A phenylalanine on one helix of the target, a DUF3310 domain-containing protein from Mycobacteriaceae, sits amid the charged and nonpolar side chains of this largely helical site. An 86-residue minibinder faces it with a sheet and adjoining loops. Every structure and binding effect here comes from computation, not measurement.

Target sequence: MTAVDLATSHDPVNHPSHYTNHPSGIECIEVTRQLSFDPGNAVKYVWRRGDKGNPLQDLEKSLFLLADARNHAPKLRRVPRKAAKLLLQVADAETDADAAMFYRAVAGRRWADAEAAVLALRDALAHAPAQI

Starting binder: PSEELEKALQEALDAVRKVYRSKGVPQPLSVEQLDYNDPNRLGAMVVFEHDGFVVLVLIIVIRHKDGSITVDIKVRESPLEMRRRQ

The predicted pose of the binder on its target:
Amino acid sequence: MTAVDLATSHDPVNHPSHYTNHPSGIECIEVTRQLSFDPGNAVKYVWRRGDKGNPLQDLEKSLFLLADARNHAPKLRRVPRKAAKLLLQVADAETDADAAMFYRAVAGRRWADAEAAVLALRDALAHAPAQI
Amino acid sequence: PSEELEKALQEALDAVRKVYRSKGVPQPLSVEQLDYNDPNRLGAMVVFEHDGFVVLVLIIVIRHKDGSITVDIKVRESPLEMRRRQ
């Protein structure tokens, strides 16, 4: 028996959640199901950032996967046309400019740009002014 | 995921936990299994807190066509400690 918590989390009808309530109307799984391990999980972490109360950690996990993808064969960084189209629709509806840039970069297989976008998103969150 | 990959992942998780226990970190903050959309690959993201840093451990287990299994374990210290790097 796997003792990993994620093995019991397979309820696609559970909502509201960050996976199913993106302003685009697109669900995270519709995109990530088409991606390989590194880019798929990198997208997931940006998408659900802060879902467990630690958005900076989720962004660090995304950066880790993007860095791992850079060190692997190009086929592990492949983005099929259907996924790219969905990612552009996600980006168009996205309210955070850095997250939108991330989704566009992934859609275009521009991995250095994708990493830069996650870094910008992380830095903006780490330096956010005190709430007023 | 096959029984072979799950066993290899569990062995890698156990090994990683033993390393961090010897460093005084008996429990990870989290363990998350990662899907790879490929029946021959399985992974985990493990998080520890050690010496004021967040440490991410990425484990990827791959079964190759010849039946061999490789385990890749990578470590990244979190730049969240960066808030101390003014």
């Amino acid at each position: 028996m796997t003792a990993v918590d994620l093995a019991t989390s397979h309820d696609p009808v559970n909502h509201p959640s960050h996976y199913t309530n993106h302003p685009s109307g697109i669900e995270c799984i519709e995109v990530t199901r088409q991606l390989s391990f590194d880019p798929g999980n990198a997208v997931k972490y940006v998408w659900r950032r802060g879902d467990k109360g630690n958005p900076l950690q989720d962004l660090e996990k995304s950066l880790f996967l993007l860095a791992d993808a850079r060190n692997h064969a190009p086929k592990l960084r492949r983005v099929p046309r259907k996924a790219a189209k969905l990612l552009l629709q996600v980006a168009d509806a996205e309210t955070d400019a850095d997250a939108a840039m991330f989704y566009r970069a992934v859609a275009g297989r521009r991995w250095a740009d994708a990493e830069a976008a996650v870094l910008a998103l992380r830095d903006a969150l780490a330096h956010a002014p005190a709430q007023i | 995921p096959s029984e072979e990959l799950e066993k290899a992942l569990q062995e890698a998780l156990d090994a990683v936990r033993k390393v961090y226990r010897s460093k005084g970190v008996p429990q990870p903050l989290s363990v998350e299994q990662l899907d790879y959309n490929d029946p021959n690959r399985l992974g985990a993201m493990v998080v520890f807190e050690h010496d004021g840093f967040v440490v991410l451990v990425l484990i990827i287990v791959i079964r190759h066509k010849d039946g061999s299994i490789t385990v890749d374990i990578k470590v990244r210290e979190s730049p969240l400690e960066m808030r101390r790097r003014q």

That phenylalanine is target F64, and binder M45, L56, L58, K74 and R76 surround it. Each variant is made from the running best, initially the starting binder, and mutations always refer to the binder.

L58->I alters a leucine on strand 3 that touches target F64, L65 and D68. If this mutation is made, predicted binding is likely to be far poorer. Isoleucine keeps F64 and L65 but misses D68, and binder E32 loses its salt bridge to target K44. The side chains are isomers, so shape is the probable cause: isoleucine branches closer to the backbone.

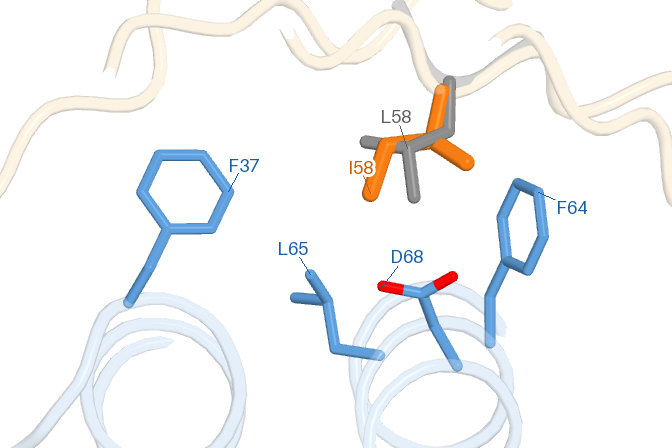
L58->I, with the old side chain in gray, the new one in orange, and target F37, F64, L65 and D68 in blue. Here and below, any dashes link polar atoms that lie close in one sampled model; the text goes by what most predictions agree on, which may be fewer bonds.

V31->A with L58->F pairs a change on strand 1, where valine has no lasting target contact, with an aromatic replacement for the same leucine. Model output: greatly impaired binding. The ring retains leucine's partners and adds target F37, so the contacts do not explain the loss. It may be too bulky, though V31->A could also contribute.

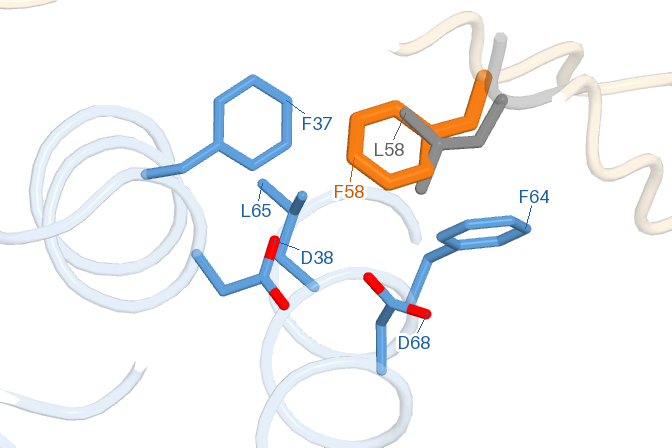
L58->F among target F37, D38, F64, L65 and D68.

L56->Q replaces another strand 3 leucine, which rests against target E60, K61 and F64. This variant, set against the running best, is predicted to be a far weaker binder. Glutamine reaches the same residues, so the cost may lie in shielding a polar amide from water.

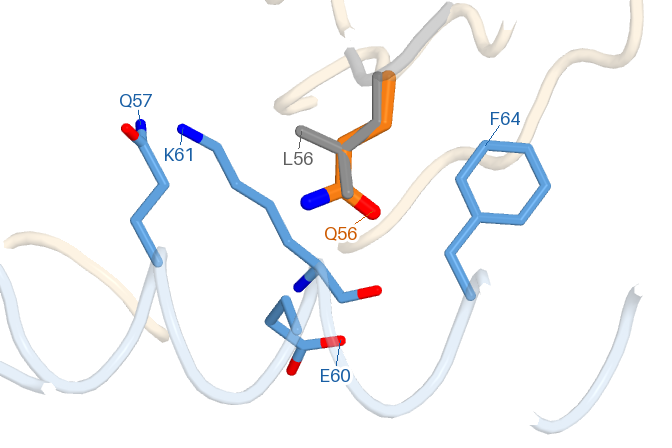
L56->Q beside target Q57, E60, K61 and F64.

E6->H comes with M45->D. Binder E6, on helix 1, makes no persistent contact, while M45, on strand 2, lies against target K61 and F64. With both mutations, binding is expected to be far poorer. The binder can no longer be placed reliably, leaving no new contacts to read. A carboxylate beside F64 is a plausible cause, but neither mutation is tested alone.

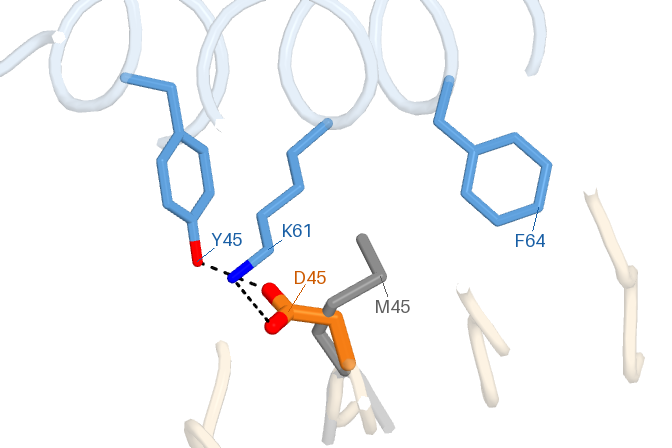
M45->D with target Y45, K61 and F64.

E32->V removes a strand 1 glutamate that forms salt bridges with target K44, R48 and K61 and both leans on and hydrogen-bonds to Y45. Model output: severely impaired binding. Valine only grazes Y45, presumably leaving this cluster of positive charges without its partner.

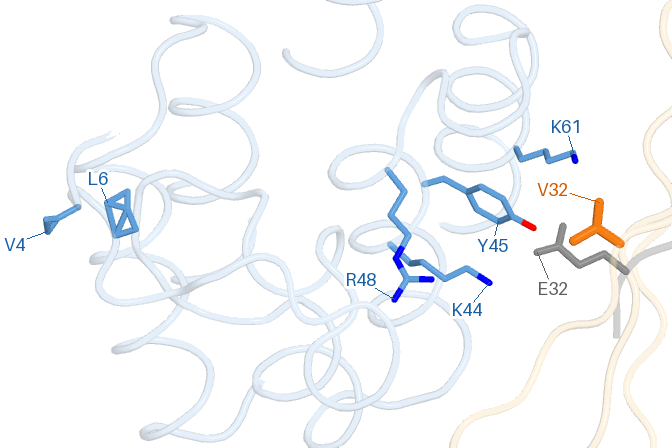
E32->V facing target K44, Y45, R48 and K61.

R76->F is combined with L80->F. On strand 4, binder R76 pairs with target E60 and touches L63 and F64; binder L80, in a loop, has no regular partner. Set against the running best, the variant is a weaker binder in the model. F76 retains only target F64, F80 meets target A126, and binder N37 loses its hydrogen bond to the backbone of target R33. The lost polar contacts may matter, but the two effects cannot be separated.

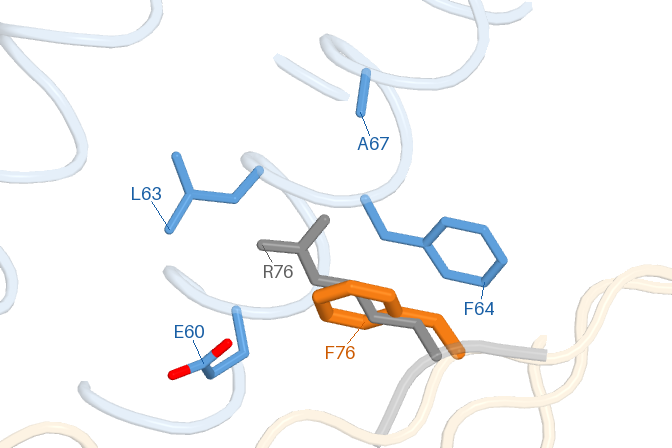
R76->F near target E60, L63, F64 and A67.

L58->S with R76->A shortens two side chains that flank target F64. If both are made, modelled binding is likely to be much poorer. The binder shifts: S58 touches only F64, A76 just brushes target E60, and binder L56 leaves F64. New links from binder Y36 and R41 to target D68 apparently cannot compensate for the disturbed packing.

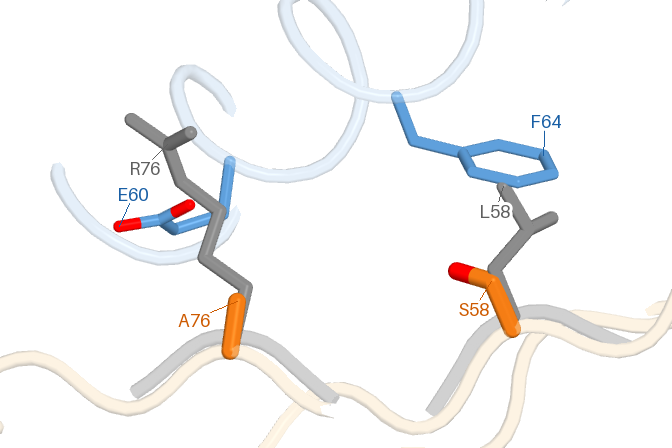
L58->S and R76->A with target E60 and F64, the old binder overlaid on the new pose.

L56->K puts a positive charge where leucine meets target E60, K61 and F64. Model output: strongly impaired binding. Lysine keeps E60 and F64 but loses K61, while binder V47 parts from target Q57 and binder R76 loses its bridge to E60. Repulsion from K61 may add to the cost of burying a polar group.

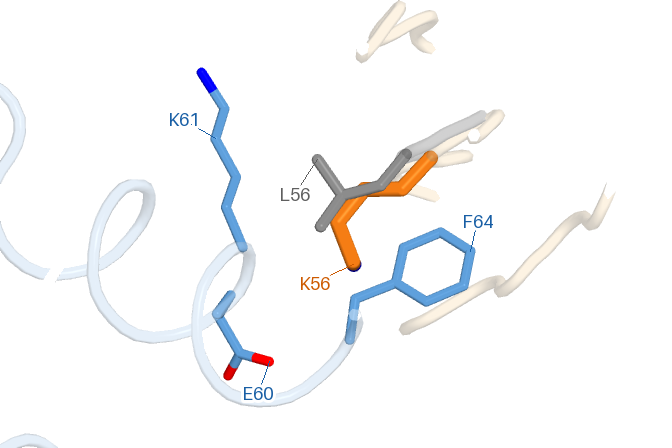
L56->K beside target E60, K61 and F64.

S78->Y enlarges a strand 4 serine that touches only target E60. Compared with the running best, this variant is predicted to be a stronger binder. Tyrosine spreads across target L56, Q57 and E60, and the added coverage seems to outweigh losing the salt bridge between binder R76 and E60. S78->Y is carried forward.

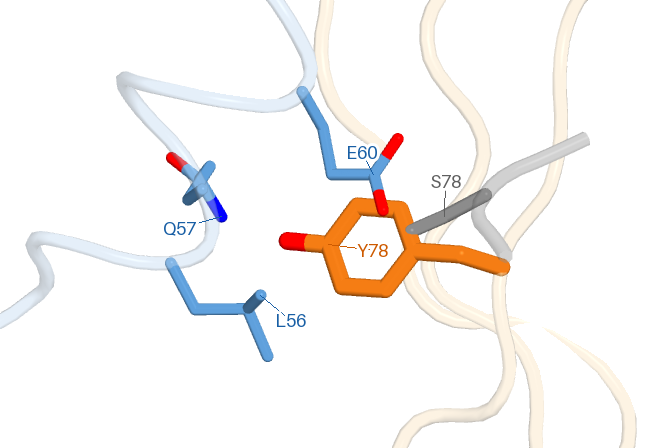
S78->Y with target L56, Q57 and E60.

E32->W replaces the glutamate that, in this running best, pairs with target K44 and hydrogen-bonds to Y45. If it is made, binding is expected to be far poorer. No dependable arrangement of the complex emerges. Since small and large nonpolar residues both fare badly, the carboxylate is probably what matters.

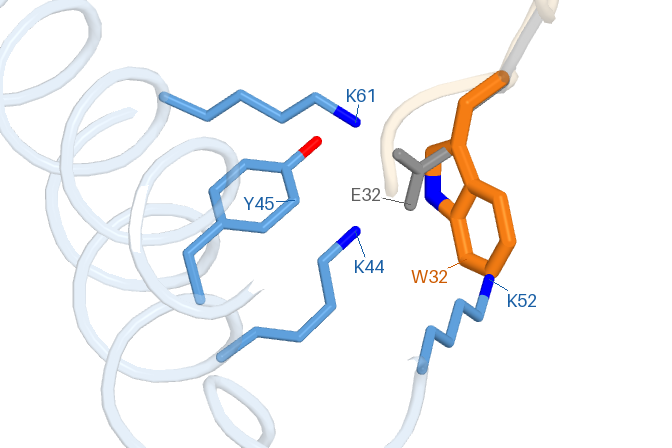
E32->W overlaid on the earlier design's pose, with target K44, Y45, K52 and K61.

L56->Q now comes with Q86->M. The leucine contacts target E60, K61 and F64, whereas the binder's terminal glutamine has no stable contact. Model output: impaired binding. Q56 misses K61, M86 skims target A128 and A130, and binder Y78 loses target Q57. The earlier result for L56->Q alone makes it the likelier cause.

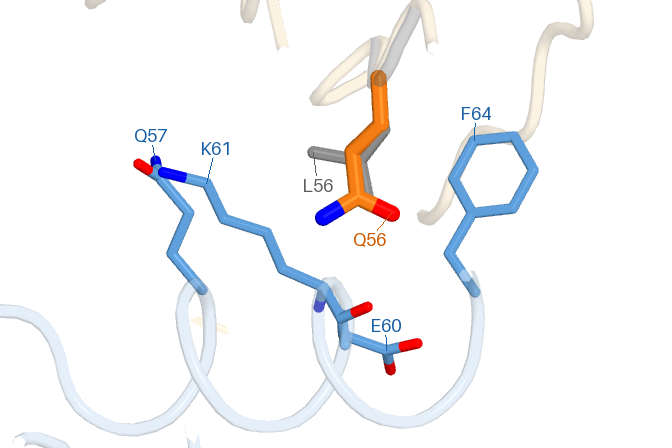
L56->Q with target Q57, E60, K61 and F64, the old binder overlaid on the new pose.

L56->E brings a negative charge to the same leucine site, against target E60, K61 and F64. Set against the running best, the variant is computed to be a weaker binder. Glutamate keeps those neighbours, though binder Y78 again loses target Q57. Neutral polar, positive and negative replacements all rank lower, suggesting a need for nonpolar surface.

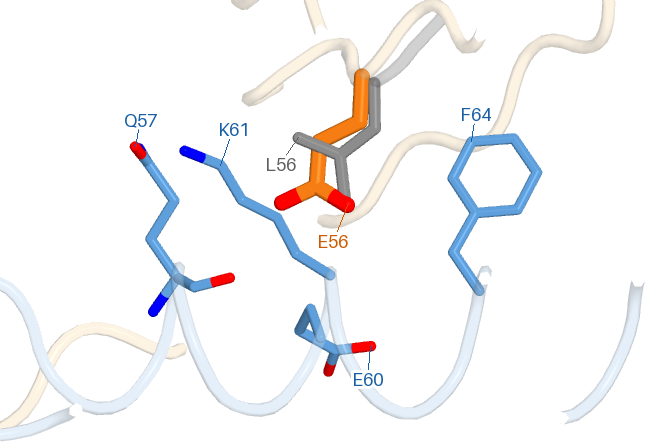
L56->E beside target Q57, E60, K61 and F64.

R83->F changes a loop arginine near the binder's end that scarcely reaches target A126. If it is made, predicted binding is likely to be better. Phenylalanine settles against target L56, Q57 and E60. Binder Y78 gives up Q57 but hydrogen-bonds to E60, which binder M82 also touches. The ring plausibly anchors a loosely engaged tail. R83->F joins S78->Y in the running best.

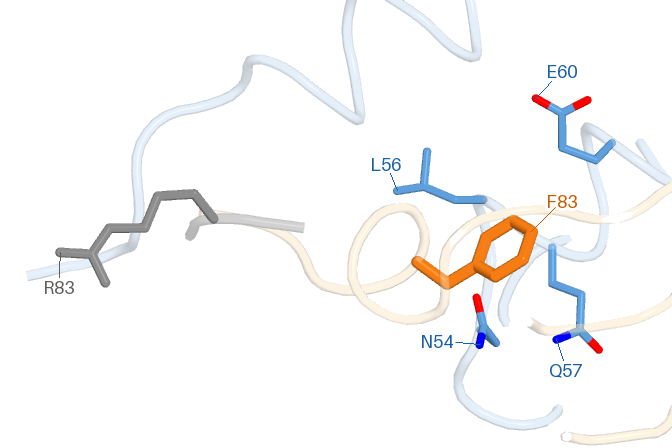
R83->F with target N54, L56, Q57 and E60, the old binder overlaid on the new pose.

Y78->V shrinks the tyrosine that now rests on and hydrogen-bonds to target E60. Model output: impaired binding. Valine still touches E60 but cannot make that bond, and binder M82 loses its contact there. Binder R76 regains its bridge to E60 but also approaches the like charge of target R122. As with serine, a short side chain seems to cover too little of the helix.

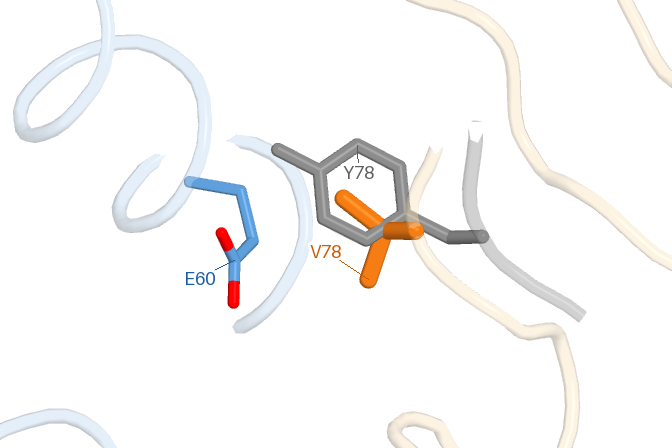
Y78->V next to target E60.

Q86->V alters the terminal residue, which has no settled target partner. Set against the running best, this variant is predicted to be a roughly equivalent binder. Valine meets target P55 and L56 while binder M82 leaves target E60, perhaps an even trade. The mutation is not kept.

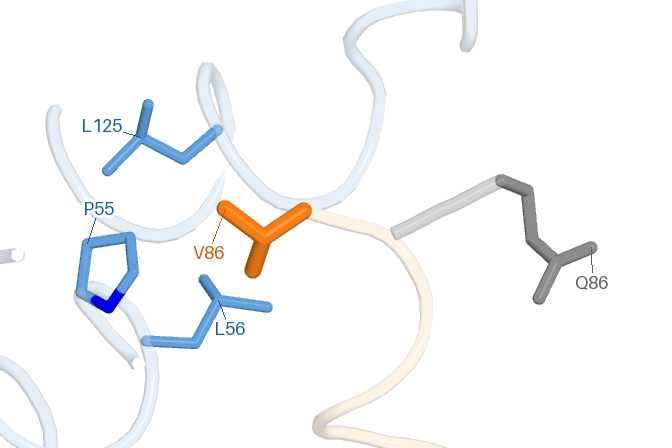
Q86->V with target P55, L56 and L125, the old binder overlaid on the new pose.

N37->Q lengthens a loop asparagine that touches target R33 and hydrogen-bonds to its backbone. If it is made, binding is expected to be comparable. Glutamine stays against R33 without the hydrogen bond, suggesting that this bond adds little. The running best is unchanged.

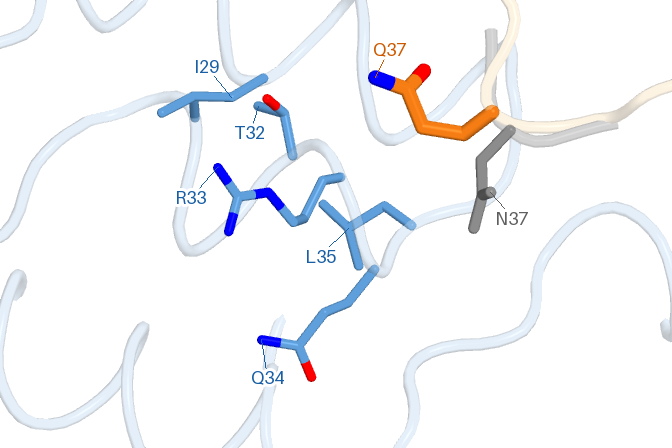
N37->Q near target I29, T32, R33, Q34 and L35.

Y36->S and R41->I both lie by target F37, which the loop tyrosine brushes and the strand 2 arginine rests against. Model output: improved binding. S36 contacts F37, and I41 spans target F37, K75 and L76. Binder I62 also reaches L76, binder D35 pairs with target K44, and binder N37 bonds to the backbone of target L35, although binder E32 loses target R48. A closer nonpolar fit may explain the gain, but neither mutation can be credited alone. Both are carried forward.

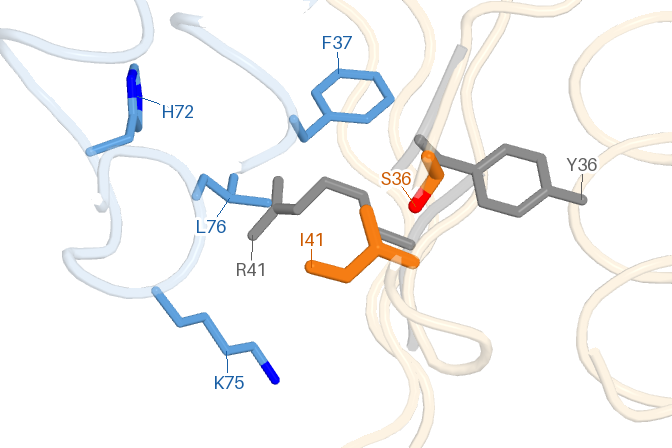
R41->I and Y36->S with target F37, H72, K75 and L76.

N37->I removes the amide that now hydrogen-bonds to the backbone of target R33 and L35. Against the running best, the variant is modelled as an approximately equivalent binder. Isoleucine lies against both residues, while binder K74 loses a hydrogen bond to target H72. Nonpolar contact may substitute for hydrogen bonding here. The mutation is not kept.

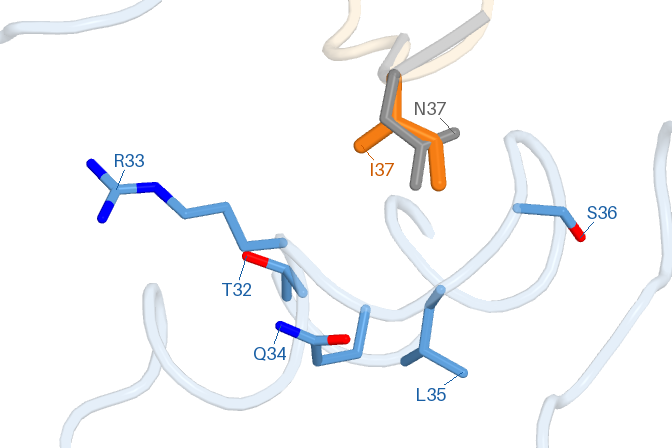
N37->I near target T32, R33, Q34, L35 and S36.

The best design overall carries Y36->S, R41->I, S78->Y and R83->F. It is predicted to bind far better than the start, with a confidently modelled interface.

Final binder: PSEELEKALQEALDAVRKVYRSKGVPQPLSVEQLDSNDPNILGAMVVFEHDGFVVLVLIIVIRHKDGSITVDIKVREYPLEMFRRQ

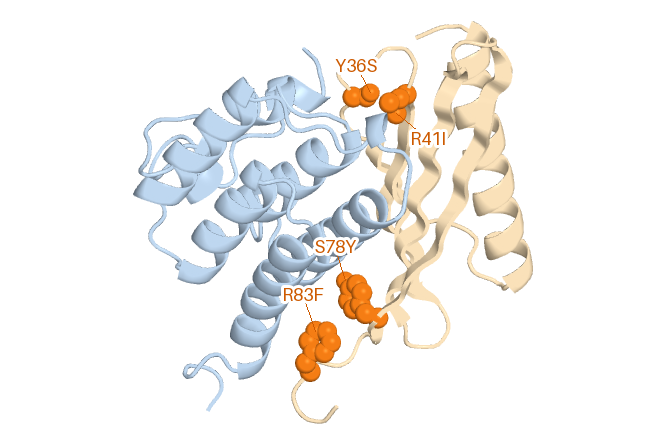
The final complex, with the target in pale blue, the binder in pale orange and the side chains that differ from the start as orange spheres.

For this target, the predictions favor nonpolar side chains around its F64: leucine at binder positions 56 and 58, and probably methionine at 45. They also favor glutamate at 32, facing target K44, Y45 and K61. Aromatic residues at binder 78 and 83 extend the interface around target L56, with F83 also meeting target R122 and A126 in the final model. Serine at 36 and isoleucine at 41, taken together, suit the patch around target F37 and L76, while binder positions 37 and 86 tolerate the replacements tried. The changes to avoid in the binder are polar or charged residues at 56, a reshaped side chain at 58, a nonpolar residue at 32 and a short one at 78.